Student: The target is a putative pre-16S rRNA nuclease from Lachnospiraceae: MGLDYGSKTIGVAISDELGLTAQPFETIERSGENKLRRSLARISEIVKEKNIRKIVVGLPVNMSGENGERVALTLAFVEKLKSRVDVPIIMQDERLTTMEADEILDESGVKKKDRKQFIDQIAAGIILREYMEKENGQ

The starting design is a 68-residue minibinder: SNEEERERIRRALLGIISILAFEYYEVRQKLRAAEAALGPESPLAKSYRATMRTIASMIKSLMDLVNQ

Here is the predicted structure of the unmutated complex.
């Protein structure tokens, strides 16, 4: 399972049952009070329902190598997620994945106002696919 | 019941668009590799560009349905 931890949403992608492809799956809303607990509960449900064996979380390191608040918030989220699931959690560099997701939607003719519906799921899919290629890159 | 059906259809269309957008990304990665190996005017690179145009057209058509 791939996760793109955003400020207002969490993008979720899963592999197929054979572990050959990554697919966008769900966008979890984080708006409102106590949404972190609900988000963690939803992730735990998906892990059980889809028999997830590994979670890959994007680490939003910026282009200059500066640690932003986004990295710290992502790591804090991962620490809380560790208490809710029994599966390994792997960090994957995601410096350009949101930009790539945005470019794909732009090239496909999706207007900027419509992109919020897709961008996090696509970014999560890119994160998961790049991890899977790295694991299979022999 | 009609409202529930419309919302179910809308979610299905959005799901299909998400899958197609990701397939566009996958083909673009293949195009970049083909351009680097064989050049931008190679038959393989041209084939990948044509595939990408087809996927983009499908996404546009589905977005038009979603926005009706």
């Amino acid at each position: 399972m791939g996760l793109d931890y955003g400020s207002k949403t969490i993008g979720v992608a899963i592999s197929d049952e054979l572990g050959l492809t990554a697919q966008p799956f769900e966008t979890i809303e984080r708006s409102g009070e106590n949404k972190l607990r609900r988000s963690l509960a939803r992730i735990s449900e998906i892990v059980k329902e889809k028999n997830i064996r590994k979670i890959v979380v994007g680490l939003p390191v910026n282009m200059s190598g500066e640690n932003g608040e986004r990295v710290a918030l992502t790591l804090a989220f991962v620490e809380k997620l560790k208490s809710r699931v029994d599966v390994p959690i792997i960090m994957q560099d995601e410096r350009l994945t949101t930009m790539e997701a945005d470019e794909i939607l732009d090239e496909s003719g999706v207007k900027k106002k419509d992109r919020k519906q897709f961008i996090d799921q696509i970014a999560a899919g890119i994160i998961l696919r790049e991890y899977m290629e790295k694991e299979n890159g022999q | 019941s009609n409202e529930e059906e419309r919302e179910r259809i809308r979610r299905a269309l959005l799901g299909i668009i998400s899958i197609l957008a990701f397939e566009y990304y996958e083909v673009r990665q293949k195009l970049r590799a083909a351009e680097a190996a064989l050049g931008p005017e190679s038959p393989l690179a041209k084939s990948y560009r044509a595939t990408m145009r087809t996927i983009a057209s499908m996404i546009k058509s589905l977005m038009d349905l979603v926005n009706q």

How does it sit?

Tutor: All structures and binding effects here are computed estimates, untested by experiment. The binder's first helix does most of the work. Its Leu14, Ile17, Ala21 and Phe22 cover a hydrophobic patch including target Phe118, Ile122 and Ile126, while its Arg28 pairs with target Glu103 and Glu107. The second helix rests against target Ser108, Asp114 and Phe118.

Student: Would p.Lys60Asn hurt how this binder sticks to the target?

Tutor: No, it's predicted to help, making this design the current lead. On the second helix, Lys60 only grazes target Ser108, whereas Asn60 also brushes Gly109. Binder Tyr24 gains contact with target Ser108 but loses its hydrogen bond to Glu107. These small trades don't clearly explain the gain.

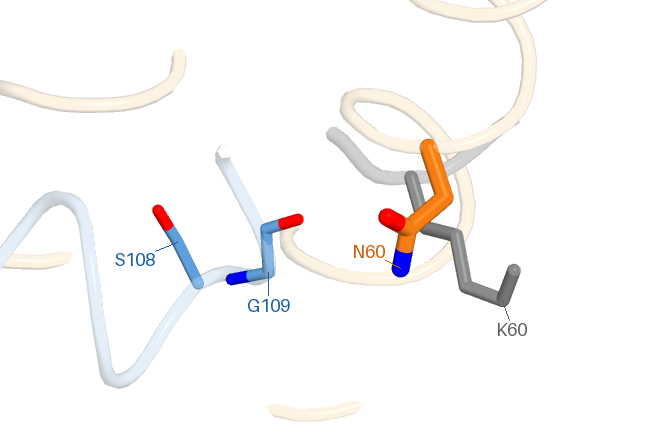
The p.Lys60Asn edit, old side chain gray and new orange, with target Ser108 and Gly109 in blue. Dashes in these pictures mark polar contacts in a single prediction; the description keeps to bonds found in a majority of the models.

Student: Is p.Arg28Gln with p.Asn60Gln a gain or a loss for binding?

Tutor: A large predicted loss, with no reliable placement of the binder. In the current lead, Arg28 forms salt bridges with target Glu100, Glu103 and Glu107. Neutral glutamine cannot do that, a plausible cause, though the other edit may contribute.

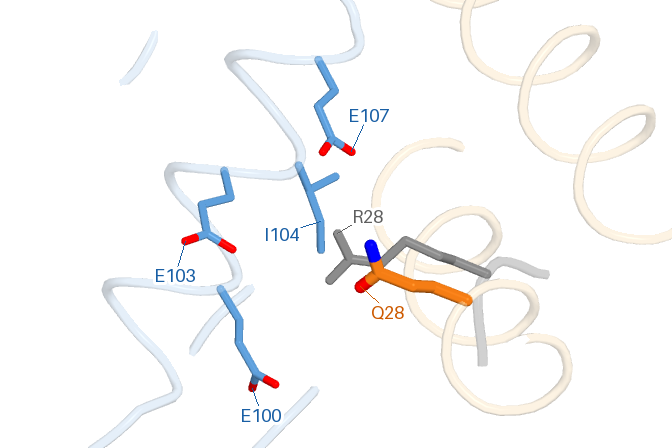
The p.Arg28Gln edit beside target Glu100, Glu103, Ile104 and Glu107.

Student: With p.Leu14Tyr and p.Tyr25Leu, does the binder hold on any differently?

Tutor: Yes, its predicted hold is far weaker, and no convincing arrangement emerges. Leu14 normally lies against target Gln117 and Phe118, and Tyr25 against target Glu100, Ile104, Ile126 and Arg129. Adding a ring at one site or removing it at the other could spoil the fit.

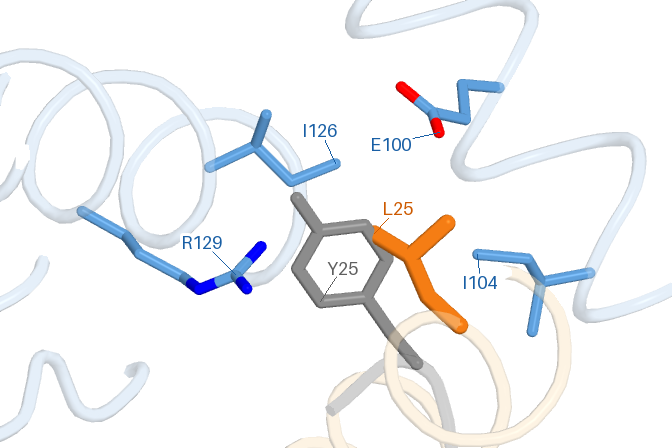
The p.Tyr25Leu edit among target Glu100, Ile104, Ile126 and Arg129.

Student: Does p.Tyr25Phe favour binding or disfavour it?

Tutor: The prediction disfavours it. The ring still meets target Ile104, Ile126 and Arg129, but no longer Glu100, suggesting that tyrosine's hydroxyl is useful in this arrangement. Binder Tyr24 and Arg28 adjust their contacts too.

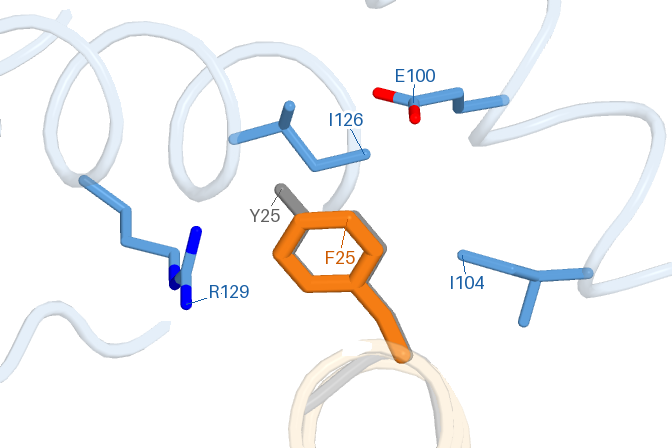
The p.Tyr25Phe edit with target Glu100, Ile104, Ile126 and Arg129.

Student: Consider p.Ala21Ile. Does it raise, lower or preserve binding?

Tutor: It raises predicted binding greatly, and this design becomes the current lead. Alanine's methyl group hardly reaches the target, whereas isoleucine nestles against target Leu105, Val110, Phe118 and Ile122. It probably fills a hydrophobic hollow that alanine leaves open.

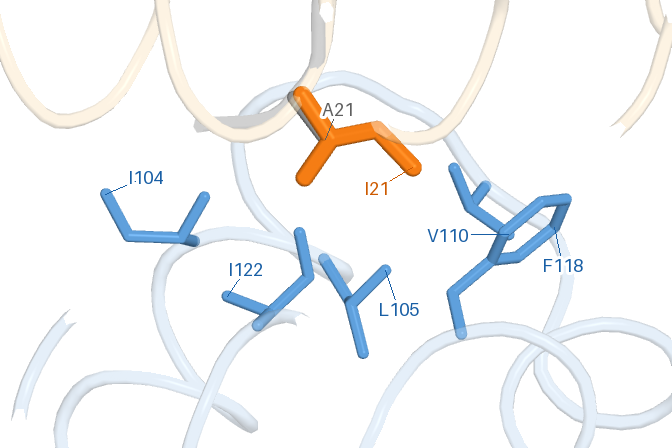
The p.Ala21Ile edit amid target Ile104, Leu105, Val110, Phe118 and Ile122.

Student: Would swapping the current lead for the p.Arg28Tyr design improve binding?

Tutor: No, a major setback is predicted. Tyrosine keeps contact with target Ile104 but gives up the salt bridges to Glu100, Glu103 and Glu107. This edit stands alone, so it is better evidence that the acidic patch wants a positive partner.

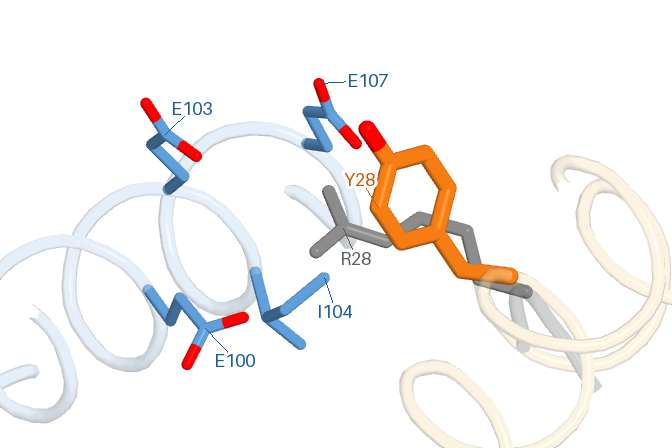
The p.Arg28Tyr edit facing target Glu100, Glu103, Ile104 and Glu107.

Student: Would p.Arg10Asp, p.Leu14Tyr and p.Tyr24Phe together hurt binding?

Tutor: No real effect is expected, so the current lead stays. Asp10 drops arginine's hydrogen bond to target Gln117, while Tyr14 adds contact with that residue and keeps target Phe118. Phe24 covers target Ile104, Glu107 and Ser108 just as tyrosine does. Tolerance of Tyr14 here casts suspicion on Leu25 in the earlier pair, though the backgrounds differ.

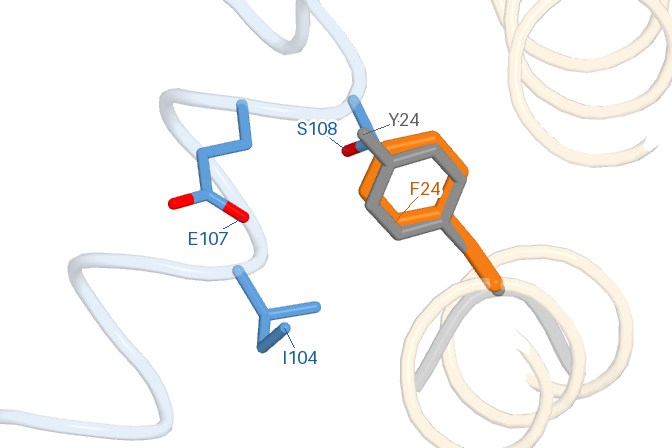
The p.Tyr24Phe edit alongside target Ile104, Glu107 and Ser108.

Student: In your view, is combining p.Ser18Ala, p.Ile21Leu and p.Asn60Lys a gain or a loss?

Tutor: A loss, as modelled. Ala18 settles against target Pro24, but Leu21, branched differently from isoleucine, misses target Val110. Lys60 also lacks the hydrogen bond Asn60 now makes to the backbone of target Ser108. Either loss could matter.

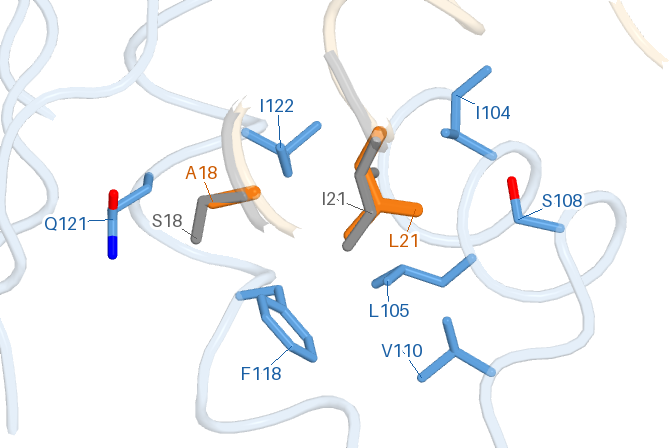
The p.Ile21Leu and p.Ser18Ala edits near target Leu105, Val110, Phe118 and Ile122.

Student: If we swap in p.Arg32Met, does the binder hold on differently?

Tutor: Not really; the prediction is about the same, and the edit isn't kept. Arginine's salt bridge to target Glu100 disappears and methionine finds no lasting partner, so that bridge seems dispensable, perhaps because binder Arg28 also reaches the same glutamate.

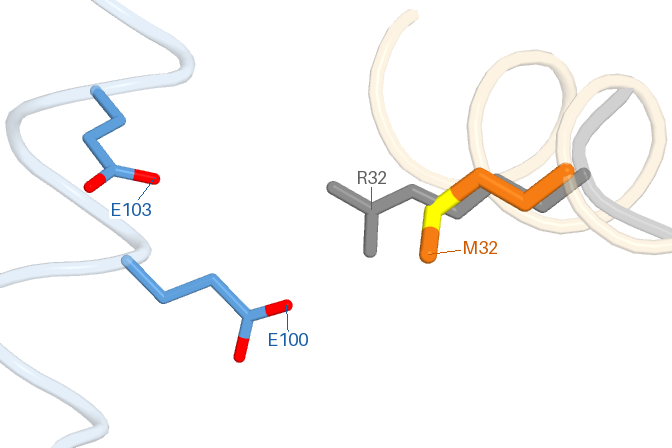
The p.Arg32Met edit with target Glu100 and Glu103.

Student: Do p.Ile21Asn, p.Glu26Trp and p.Arg28Lys together favour binding or disfavour it?

Tutor: They strongly disfavour it in the prediction, leaving the binder's position uncertain. Asn21 brings a polar group to the hydrophobic hollow, Trp26 cannot keep glutamate's salt bridge to target Arg129, and Lys28 may span the acidic patch less well than arginine. Their effects can't be separated.

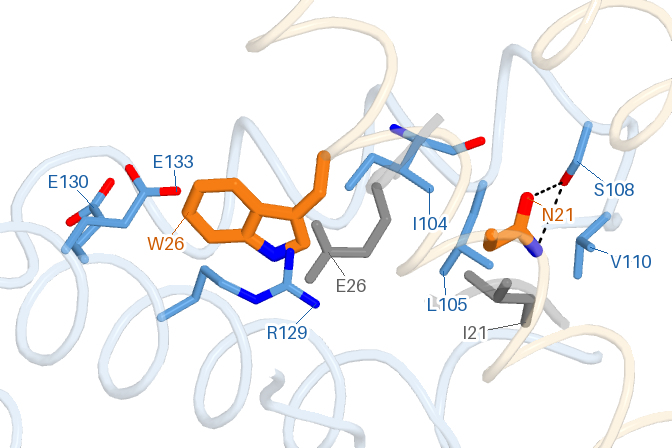
The p.Ile21Asn and p.Glu26Trp edits with target Leu105, Val110, Arg129 and Glu130.

Student: Consider p.Tyr25Phe with p.Asn60Lys. Is binding raised, lowered or preserved?

Tutor: Raised, by prediction, and both edits enter the current lead. The binder shifts: its Phe25 meets target Leu96 in place of tyrosine's partners, and its Lys60 trades the backbone hydrogen bond for contact with target Gly109 and Val110. Binder Arg11 now hydrogen-bonds to the backbone of the target's own Phe25. Both edits appear in earlier losing designs, so their value seems to depend on the surrounding residues and the binder's position.

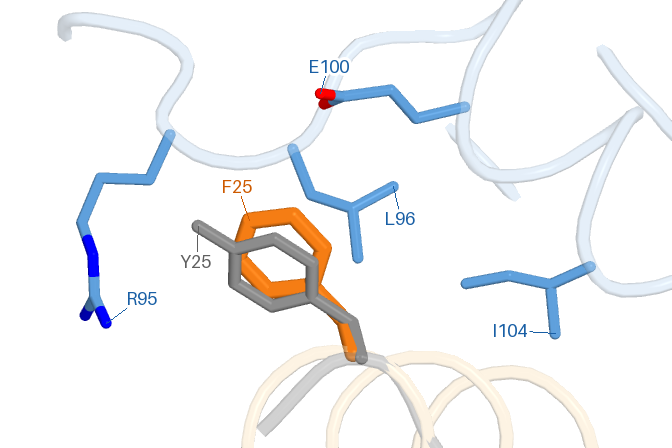
The p.Tyr25Phe edit, with the old binder overlaid on the new pose, near target Arg95, Leu96, Glu100 and Ile104.

Student: Would p.Phe22Leu improve on the current lead?

Tutor: No, it's predicted to be a lateral change and isn't adopted. Phe22 now touches target Leu96 and Glu130, while leucine keeps only the latter. The ring appears unnecessary.

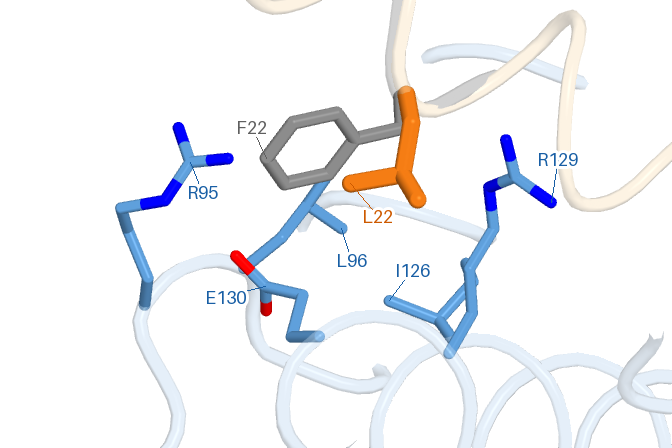
The p.Phe22Leu edit near target Leu96, Ile126, Arg129 and Glu130.

Student: Would p.Phe22Lys with p.Asn67Leu hurt how the binder sticks?

Tutor: No, predicted binding hardly changes, so neither is kept. Lys22 exchanges the ring's contacts for a salt bridge with target Glu133. On the second helix, Leu67 still touches target Asp114 but loses asparagine's hydrogen bond to its backbone. The gains and losses may cancel.

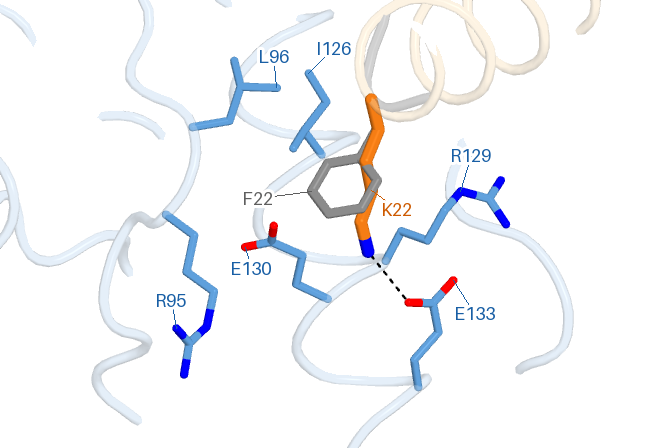
The p.Phe22Lys edit beside target Leu96, Glu130 and Glu133.

Student: Is the design with p.Ser18Trp, p.Phe25Trp and p.Arg28His a gain or a loss?

Tutor: A heavy computed loss. Trp18 spreads well beyond serine's reach, across target Ala13, Ala22, Gln23, Pro24, Ile122 and Gly125, and Trp25 adds target Arg95 and Glu130. But His28 loses the salt bridge to target Glu107, and binder Arg11 loses its backbone hydrogen bond. The extra contact apparently can't compensate, and the bulky rings may themselves disturb the fit.

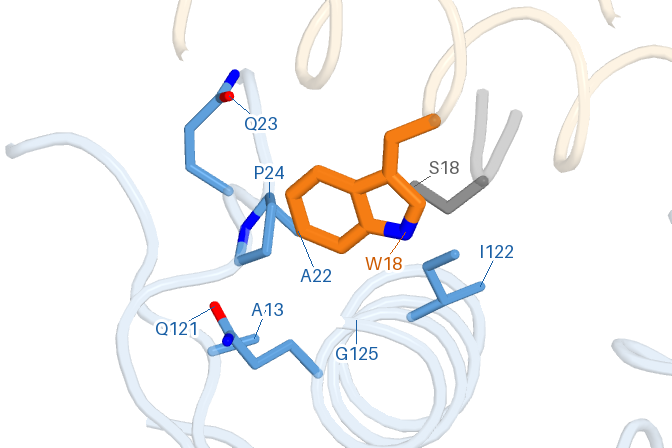
The p.Ser18Trp edit among target Ala13, Ala22, Gln23, Pro24, Ile122 and Gly125.

Student: With p.Ser18Val, p.Phe22Leu and p.Ala56Gly, does the hold change?

Tutor: Yes, it's expected to hold better, and all three join the current lead. Where serine only skims the surface, Val18 fits against target Pro24, Ile122, Gly125, Ile126 and Arg129. Leu22 meets target Ile126, Arg129 and Glu130, while Gly56 loosens contact with target Ser108. Since Leu22 alone is neutral, valine is a plausible contributor, but no design isolates it.

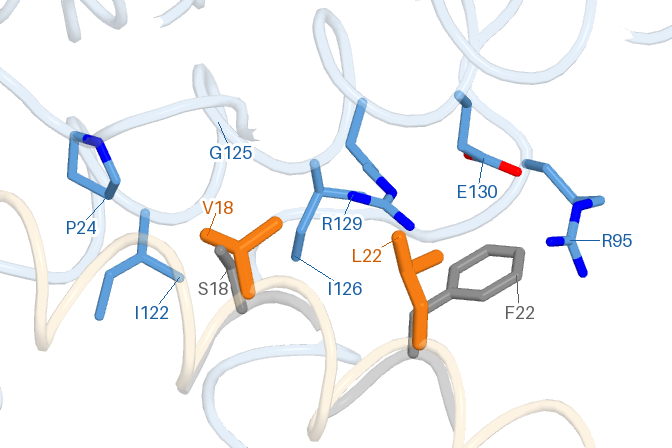
The p.Phe22Leu and p.Ser18Val edits with target Pro24, Ile122, Ile126, Arg129 and Glu130.

Student: Does combining p.Leu14Lys, p.Tyr24Ile and p.Arg28Lys favour binding or disfavour it?

Tutor: It sharply disfavours predicted binding, with no dependable bound structure. Lys14 puts a charge where leucine covers target Pro24, Phe118 and Ile122. Ile24 cannot make tyrosine's hydrogen bond to target Glu107, and Lys28 may pair less well with target Glu103 and Glu107. Any of these could contribute.

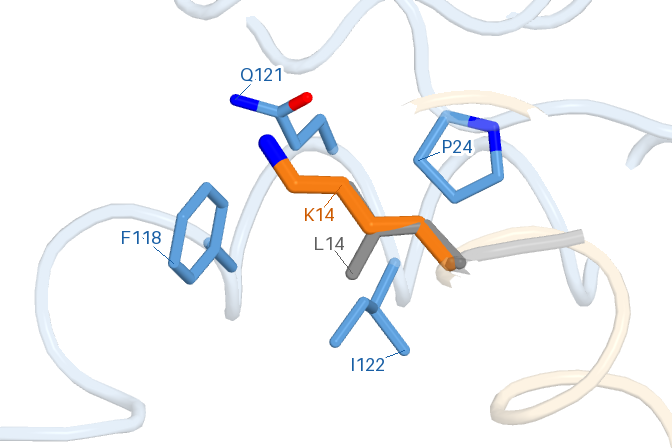
The p.Leu14Lys edit, overlaid on the earlier design's pose, with target Pro24, Phe118, Gln121 and Ile122.

Student: Which design is best overall?

Tutor: The one carrying p.Ser18Val, p.Ala21Ile, p.Phe22Leu, p.Tyr25Phe and p.Ala56Gly, with position 60 back to lysine. Its interface is confidently modelled, and it's predicted to bind far better than the start.

Its sequence is: SNEEERERIRRALLGIIVILILEYFEVRQKLRAAEAALGPESPLAKSYRATMRTIGSMIKSLMDLVNQ

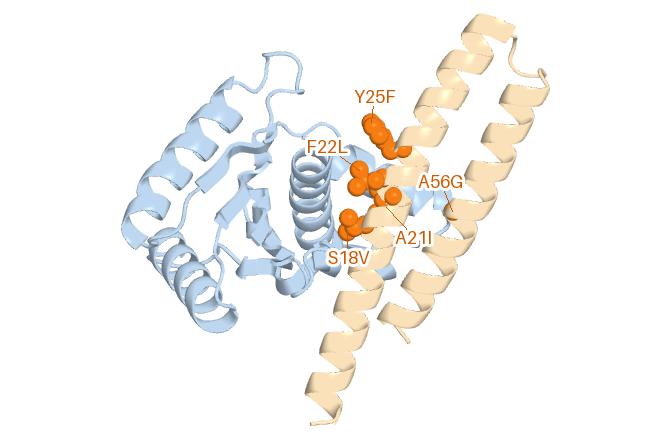
The final complex, target pale blue and binder pale orange, with side chains differing from the start as orange spheres.

Student: So what does this target want from a binder?

Tutor: The predictions favour medium-sized hydrophobic side chains along the first helix. Leu14 and Val18 cover target Pro24 and Ile122, while Ile21, the clearest single gain, ends up against target Ala101, Ile104 and Leu105. Beside them, the predictions favour rings at binder positions 24 and 25, and Arg28 facing target Glu103 and Glu107.

Binder positions 22 and 32 look tolerant, while the best choices at 25 and 60 depend on context. Polar or charged residues at 14 and 21, and tryptophans at 18 and 25, look risky, though that evidence comes from combined edits. Above all, the predictions argue against replacing Arg28: every design without it fares far worse, even those keeping its charge with lysine.